# Substitutions in a nanobody against an actinomycete cysteine methyltransferase

Target, a cysteine methyltransferase from Actinomycetes (possibly a single domain): MFDAVERIPAGRVSTYGAVGRLVGVGPRRVARALSRGGAAVPWYRVVRADGTAAEPVRARQLELLAGEGVPVRGSRVDLAAVGWP

Starting nanobody, numbered sequentially along the chain: QVQLQESGGGLVQAGGSLRLSCAASGSIGSILIMGWYRQAPGKQRELVAHSISYGPSKYADSVKGRFTISRDNAKNTVYLQMNSLKPEDTAVYYCNAIFYDLDGDIGEYWGQGTQVTVSS

Predicted starting complex, target first:
Amino acid sequence: MFDAVERIPAGRVSTYGAVGRLVGVGPRRVARALSRGGAAVPWYRVVRADGTAAEPVRARQLELLAGEGVPVRGSRVDLAAVGWP
Amino acid sequence: QVQLQESGGGLVQAGGSLRLSCAASGSIGSILIMGWYRQAPGKQRELVAHSISYGPSKYADSVKGRFTISRDNAKNTVYLQMNSLKPEDTAVYYCNAIFYDLDGDIGEYWGQGTQVTVSS
């Protein structure tokens, strides 16, 4: 699972569900695994299915993504433009 | 239950140095962001520096080149090395941490603050 998150390129964004599909688990299990080791991977490149970030990190996560050239509108990432894979 | 334990504040003359530490303990998962904010009397709390677990650190323009943030992930501890201190750096410095809890939700926590006073 962490290898999948590490493969997300800068400027691209995945979702908990999309990462889960790559590794054969549901989105909740992806979130739980990130709670155990997500500090060492580009966790900020993983967002919710609707393109939003989790509330406590939302501003900081969107700022990091914008710094990588990810289009951000309001509080949403444009997954059609930058969704990965 | 989560605790942020700050240390290293104090009184120092202008041009001097201090090193602040903040250790996170308790039932915490991966720590995503640790950093420092400060608040001087009569001013709003402002970001000083963030250490982001994956990605570049961020500094306020007023401290770039003088302050360095670092972290020890094994100890869940963040440090702020403050060099070339100026009287305008006088403030209460607050540790801030954002982390996954053990259920996979994300939480934000603040320390109690440590006073830094820079005399001329």

All structures and effects on binding are a model's predictions, presumably reasonable but not measured.

## Tyr100Asp

The binder was changed by Tyr100Asp in CDR3, where the tyrosine hydrogen-bonded to target Tyr16 and lay against Leu34 and Ser35. The predicted consequence was impaired binding. The variant could not be placed reliably on the target. A short, charged side chain probably replaced neither the ring's surface nor the hydroxyl's reach.

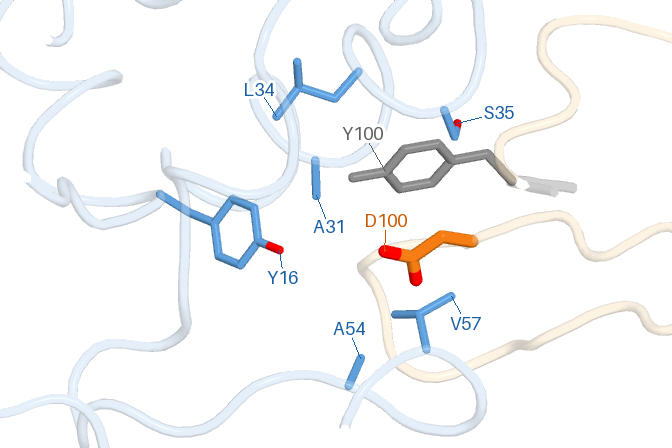
Tyr100Asp near target Tyr16, Leu34 and Ser35, with the old side chain gray, the new one orange and target residues blue. Dashes in these pictures mark polar contacts in a single prediction; the text follows the consensus of the predictions, so the two can differ.

## Tyr100Val

Tyr100Val put a small hydrocarbon in place of the same tyrosine. This variant was predicted to come out behind the incumbent, still the starting design. Again no dependable binding geometry emerged, suggesting that hydrophobicity without length was insufficient.

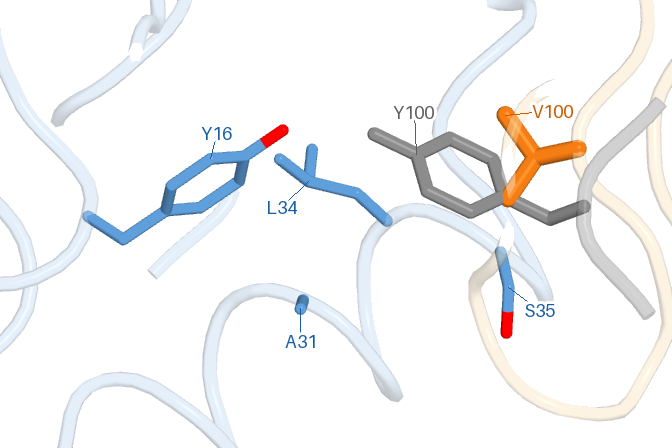
Tyr100Val with target Tyr16, Ala31, Leu34 and Ser35.

## Gly107Leu

Gly107Leu added a side chain at a CDR3 position that had no consistent contact with the target. It improved predicted binding and was carried forward. The leucine only grazed target Pro56, while binder Ser30 lost its packing against target Ala39. So light a contact hardly explained the gain; replacing glycine may have restrained the loop.

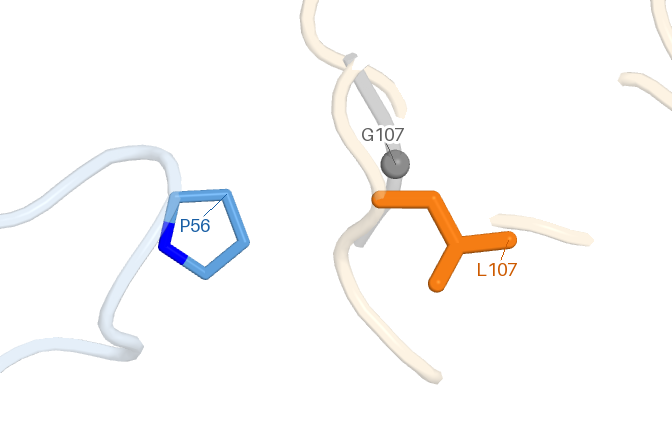
Gly107Leu beside target Pro56.

## Gly104Thr

Gly104Thr replaced a CDR3 glycine that brushed target Ala31, Arg32 and Ser35. Put simply, the binder was expected to hold less tightly. Yet the threonine settled against Ala31 and Arg32, and binder Tyr54 gained contact with target Tyr44. These additions did not account for the decline.

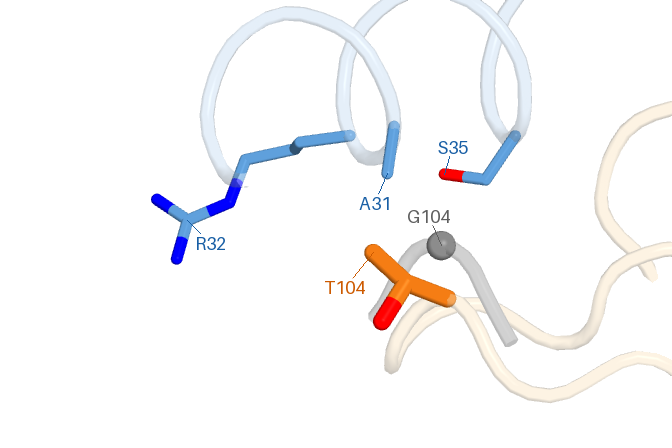
Gly104Thr with target Ala31, Arg32 and Ser35.

## Tyr100Asn

Asparagine was substituted for binder Tyr100, the partner of target Tyr16, Leu34 and Ser35. What followed was a large predicted impairment, with no trustworthy arrangement of the complex. Although an amide can form hydrogen bonds, this one was probably too short to stand in for tyrosine.

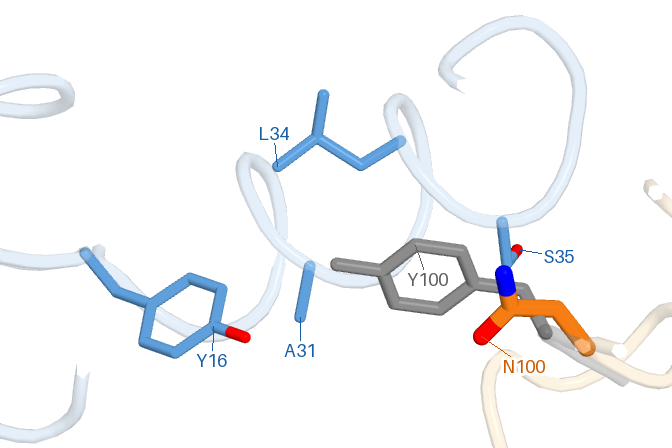
Tyr100Asn with target Tyr16, Ala31, Leu34 and Ser35.

## Ile98Val

Ile98Val shortened a CDR3 side chain that rested on target Pro56, Val57 and Arg60. The variant was computed to be about level with the incumbent, and isoleucine stayed. Valine kept only the Val57 contact, which suggested that the other two contributed little here.

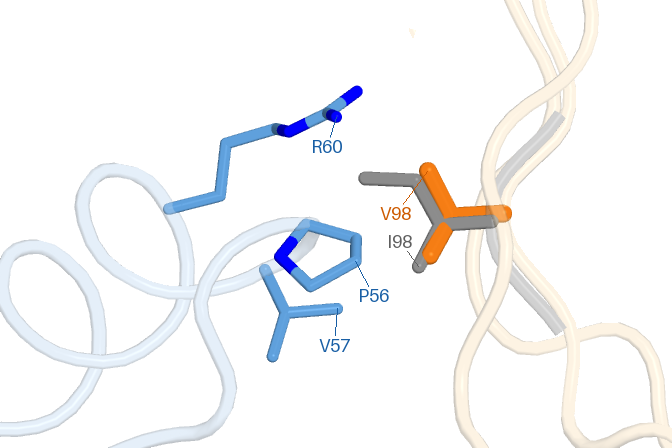
Ile98Val with target Pro56, Val57 and Arg60.

## Ile52Pro

Ile52Pro altered a CDR2 residue that lay against target Leu64. It strengthened predicted binding and joined Leu107 in the incumbent. Proline preserved the Leu64 contact, and binder Tyr54 gained packing against target Tyr44. Because proline restricts the backbone, it may have held the loop in a suitable shape while still offering a nonpolar surface.

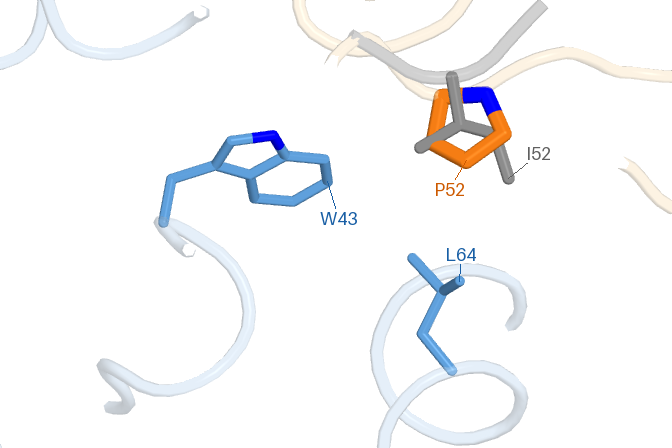
Ile52Pro with target Trp43 and Leu64.

## Gly104Thr with Pro52 present

Gly104Thr was tested on the new incumbent, whose glycine still skimmed target Ala31, Arg32 and Ser35. This time the binder was expected to hold about as tightly as before, and the substitution was not adopted.

Threonine again met Ala31 and Arg32. Hydrogen bonds appeared from binder His50 to target Glu63 and from the binder's Asp103 backbone to target Ser35. Meanwhile, binder Pro56, Tyr100 and Ile106 lost their respective contacts with target Leu64, Tyr16 and Ala54. Gains and losses may have cancelled.

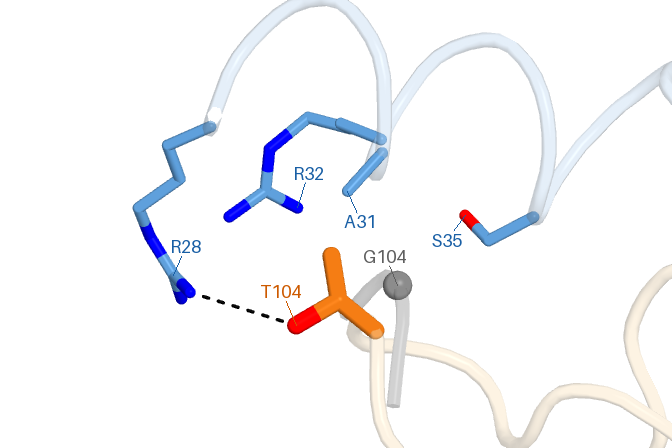
Gly104Thr with target Arg28, Ala31, Arg32 and Ser35.

## Phe99Leu

The binder was changed by Phe99Leu at a CDR3 position with no persistent target contact. The predicted result was weaker binding. Leucine also stayed clear of the target. Binder Glu108 gained contact with target Pro56, but binder Ser30, Asn96 and Tyr100 lost hydrogen bonds to target Gly38, Arg60 and Tyr16, respectively. The phenylalanine may have supported the binding loops from within.

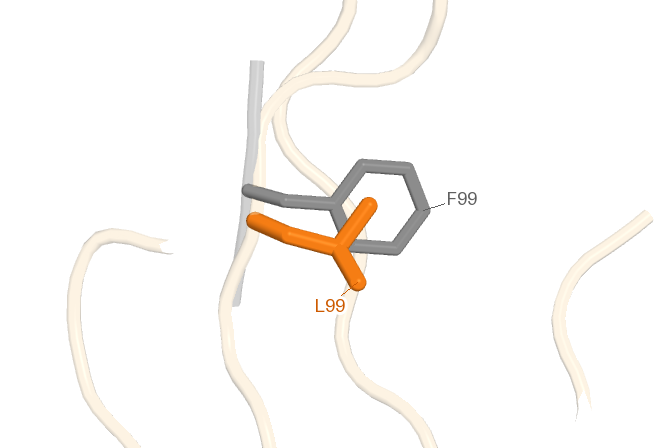
Phe99Leu, with no target residue near enough to be drawn.

## Tyr54Ser

Tyr54Ser removed a CDR2 ring that spread across target Val41, Pro42 and Tyr44. The model placed this variant behind the incumbent. Serine reached only Tyr44, and new packing between binder Tyr37 and target Arg60 did not compensate. The largely nonpolar patch appeared to favor a broad side chain.

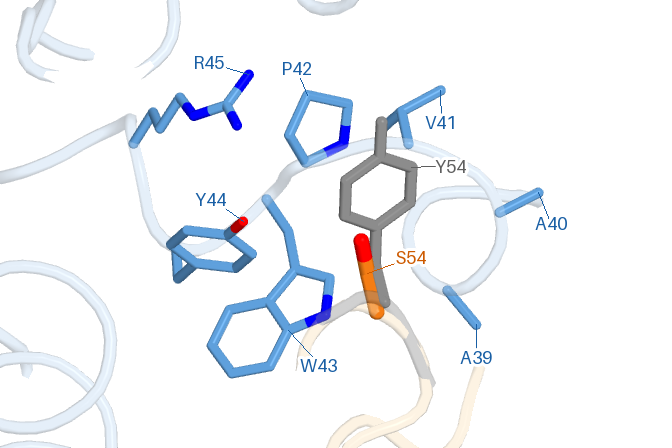
Tyr54Ser beside the target stretch from Ala39 to Arg45.

## Leu32Met

Leu32Met lengthened a CDR1 side chain that sat against target Trp43. It weakened predicted binding. Methionine kept that contact and extended to Val57, but hydrogen bonds were lost from binder Ser30 to the target's Gly38 backbone and from binder Asn96 to target Arg60. The longer chain may have disturbed the surrounding fit.

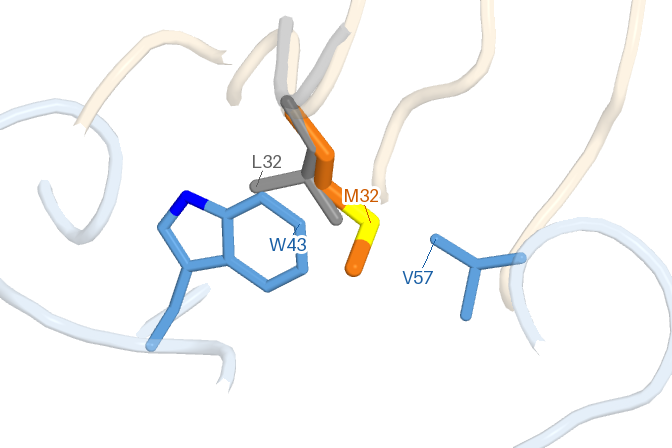
Leu32Met with target Trp43 and Val57.

## Asp103Trp

Asp103Trp exchanged an acidic CDR3 residue, which had no stable target contact, for a large aromatic one. In plain terms, the binder was expected to grip more tightly, and the variant became the incumbent. Tryptophan made only glancing contact with target Arg32. An indole can associate favorably with arginine, but this marginal encounter left the gain largely unexplained.

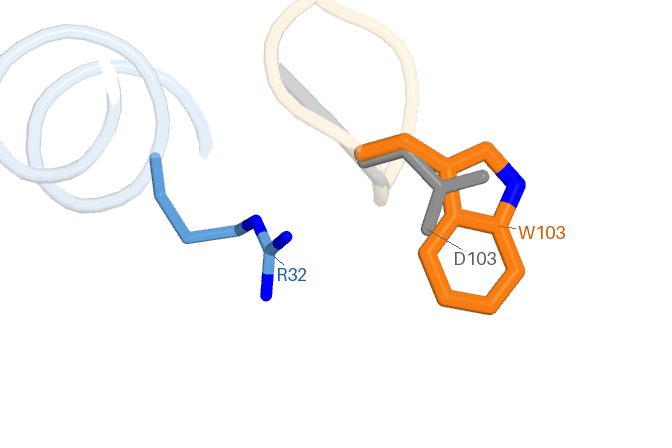
Asp103Trp beside target Arg32.

## Tyr54His

Tyr54His placed a smaller, more polar ring where the binder's tyrosine covered target Val41, Pro42 and Tyr44. Impairment followed in the prediction. Histidine touched the same residues, so the contacts alone gave no explanation. Taken with the serine variant, the result suggested that the size and hydrophobicity of the ring mattered.

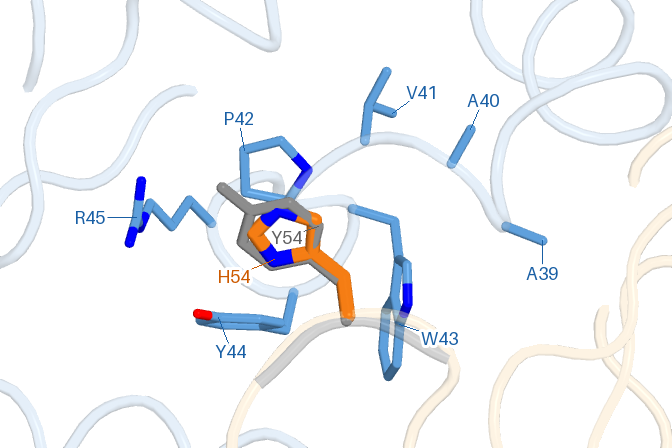
Tyr54His beside the target stretch from Ala39 to Arg45.

## Tyr100Phe

Tyr100Phe removed only the hydroxyl through which the binder's tyrosine bonded to target Tyr16. The variant was predicted to fall behind the incumbent. The ring still lay against target Leu34 and Ser35, but the hydrogen bond was gone, as were contacts from binder Ser30 to target Ala39 and binder Pro56 to target Leu64. Since only phenylalanine among the replacements here gave a well-defined complex, the ring probably helped seat the binder, with the hydroxyl adding to predicted affinity.

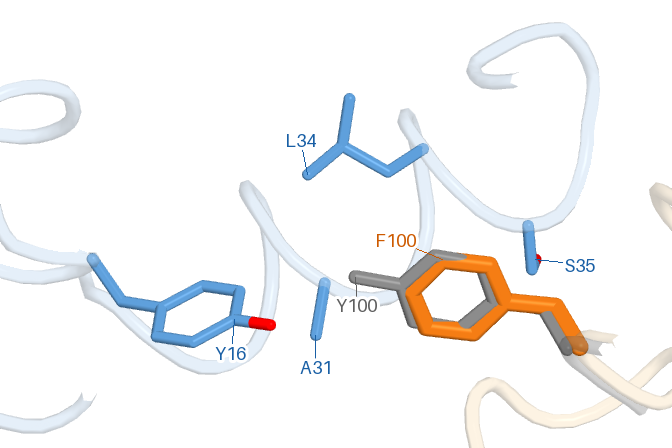
Tyr100Phe with target Tyr16, Ala31, Leu34 and Ser35.

## Leu32Phe

Leu32Phe introduced an aromatic ring where the binder's leucine met target Trp43. It greatly weakened predicted binding, and the model found no convincing placement for the variant. Aromatic rings often stack well, but the space beside Trp43 was probably too confined for this one.

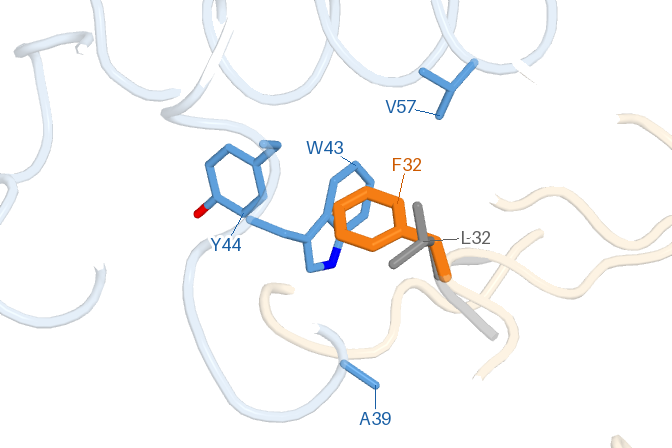
Leu32Phe, overlaid on the earlier design's pose, with target Ala39, Trp43, Tyr44 and Val57.

## Gly55Asn

Gly55Asn added an amide side chain at a CDR2 glycine that lightly touched target Tyr44. Simply stated, the binder was expected to hold far less tightly.

Asparagine hydrogen-bonded to Tyr44 and packed against it and Leu64. Target Arg28 also gained a hydrogen bond from the binder's Trp103 backbone and a salt bridge with binder Asp105. However, binder Ser30 lost its packing on target Ser35 and Ala39, and binder Pro56 left target Leu64. The added side chain may have shifted the binder out of a better fit.

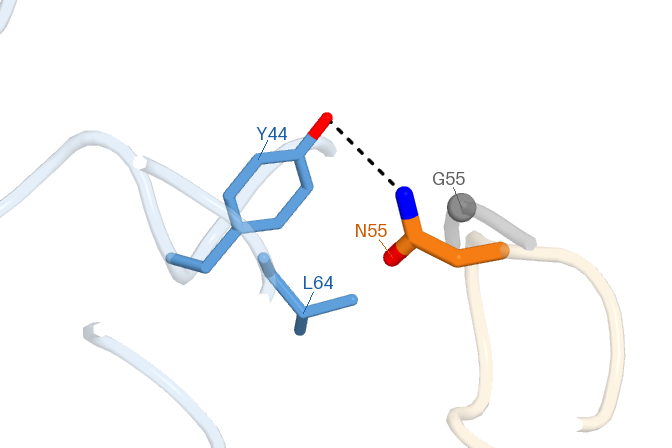
Gly55Asn with target Tyr44 and Leu64.

## Leu32Trp

Tryptophan was substituted for binder Leu32, the neighbor of target Trp43. The predicted consequence was severe impairment, and the new residue made no lasting target contact. Binder Ser30 traded its packing on target Ala39 for a hydrogen bond to that residue's backbone, while binder Tyr100 and Ile106 lost target Tyr16 and Ala54, respectively. As with methionine and phenylalanine, a longer or bulkier side chain seemed not to fit.

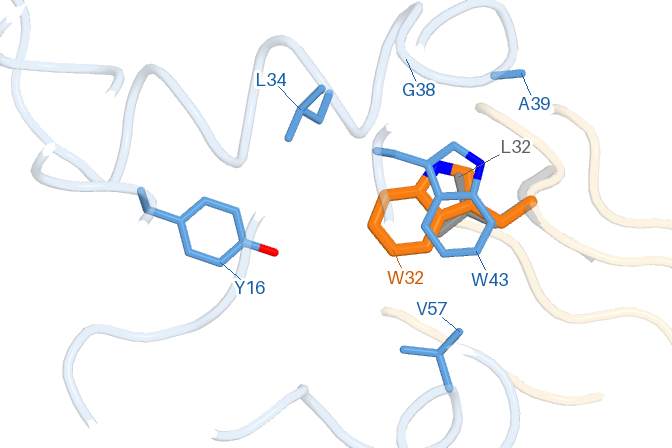
Leu32Trp with target Tyr16, Leu34, Gly38, Ala39, Trp43 and Val57.

## Ser30Glu

Ser30Glu replaced a CDR1 serine that hydrogen-bonded to the backbone of target Leu34, Ser35, Gly37 and Gly38 and nestled against Ser35 and Ala39. The variant was computed to trail the incumbent by a wide margin. Glutamate touched Ser35, Arg36, Gly37 and Ala39 but kept none of the hydrogen bonds. A small hydroxyl probably suited this turn in the target's backbone, where a long carboxylate could neither fit closely nor donate a hydrogen bond.

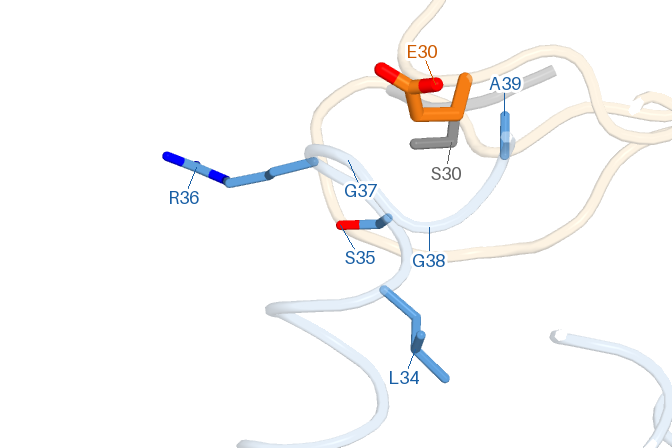
Ser30Glu beside the target stretch from Leu34 to Ala39.

## Leu102Arg

Leu102Arg put a positive charge at a CDR3 position that just reached target Arg32 and Ser35. It reduced predicted binding. Arginine touched both just as lightly; the binder's Asp101 backbone gained a hydrogen bond to target Ser35, and binder Ser30 lost contact with target Ala39. Repulsion from Arg32 was possible, though the contacts did not establish a cause.

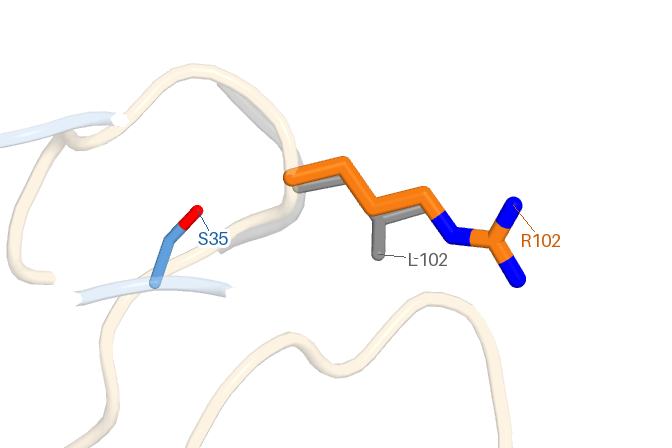
Leu102Arg beside target Ser35.

## The resulting design

The best design carried Ile52Pro, Asp103Trp and Gly107Leu. Its interface was modelled with confidence, and its predicted binding was far better than that of the starting nanobody.

Its sequence: QVQLQESGGGLVQAGGSLRLSCAASGSIGSILIMGWYRQAPGKQRELVAHSPSYGPSKYADSVKGRFTISRDNAKNTVYLQMNSLKPEDTAVYYCNAIFYDLWGDILEYWGQGTQVTVSS

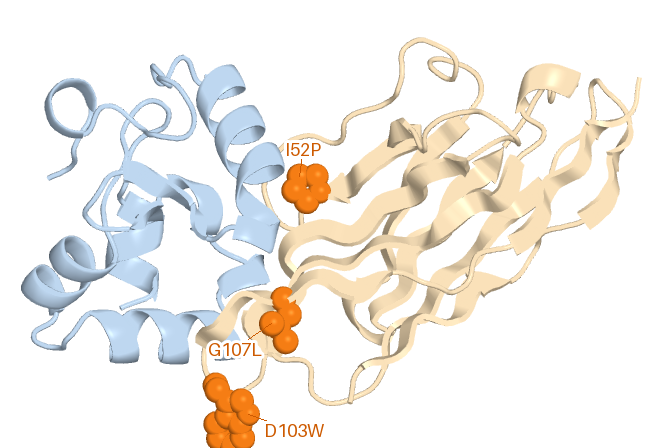
The whole complex, with the target pale blue, the binder pale orange and the side chains that differ from the start as orange spheres.

## What the target favored

The predictions favored a small hydrogen-bond donor at binder position 30, against the target backbone from Leu34 to Gly38, and leucine at 32, beside target Trp43. Tyrosine was preferred at 100, offering a ring to target Leu34 and Ser35 and a hydroxyl to Tyr16, and at 54, covering target Val41, Pro42 and Tyr44. Position 98 accepted either isoleucine or valine against target Val57.

Other modelled contacts went untested. Binder Tyr37 and Glu108 engaged target Arg60, binder Lys58 paired with target Glu63, and binder Ser53 bonded to target Ala39 and Trp43. Binder Ile33, Pro56 and Ile106 supplied nonpolar packing.

The predicted gains came from proline at binder position 52, against target Leu64, and from hydrophobic residues at the peripheral positions 103 and 107. The predictions argued against enlarging Ser30, Leu32 or Gly55, shrinking Tyr54, Phe99 or Tyr100, or placing arginine at 102, and threonine at 104 offered no advantage. Overall, they favored preserving the existing packing and hydrogen bonds over adding contacts at their expense.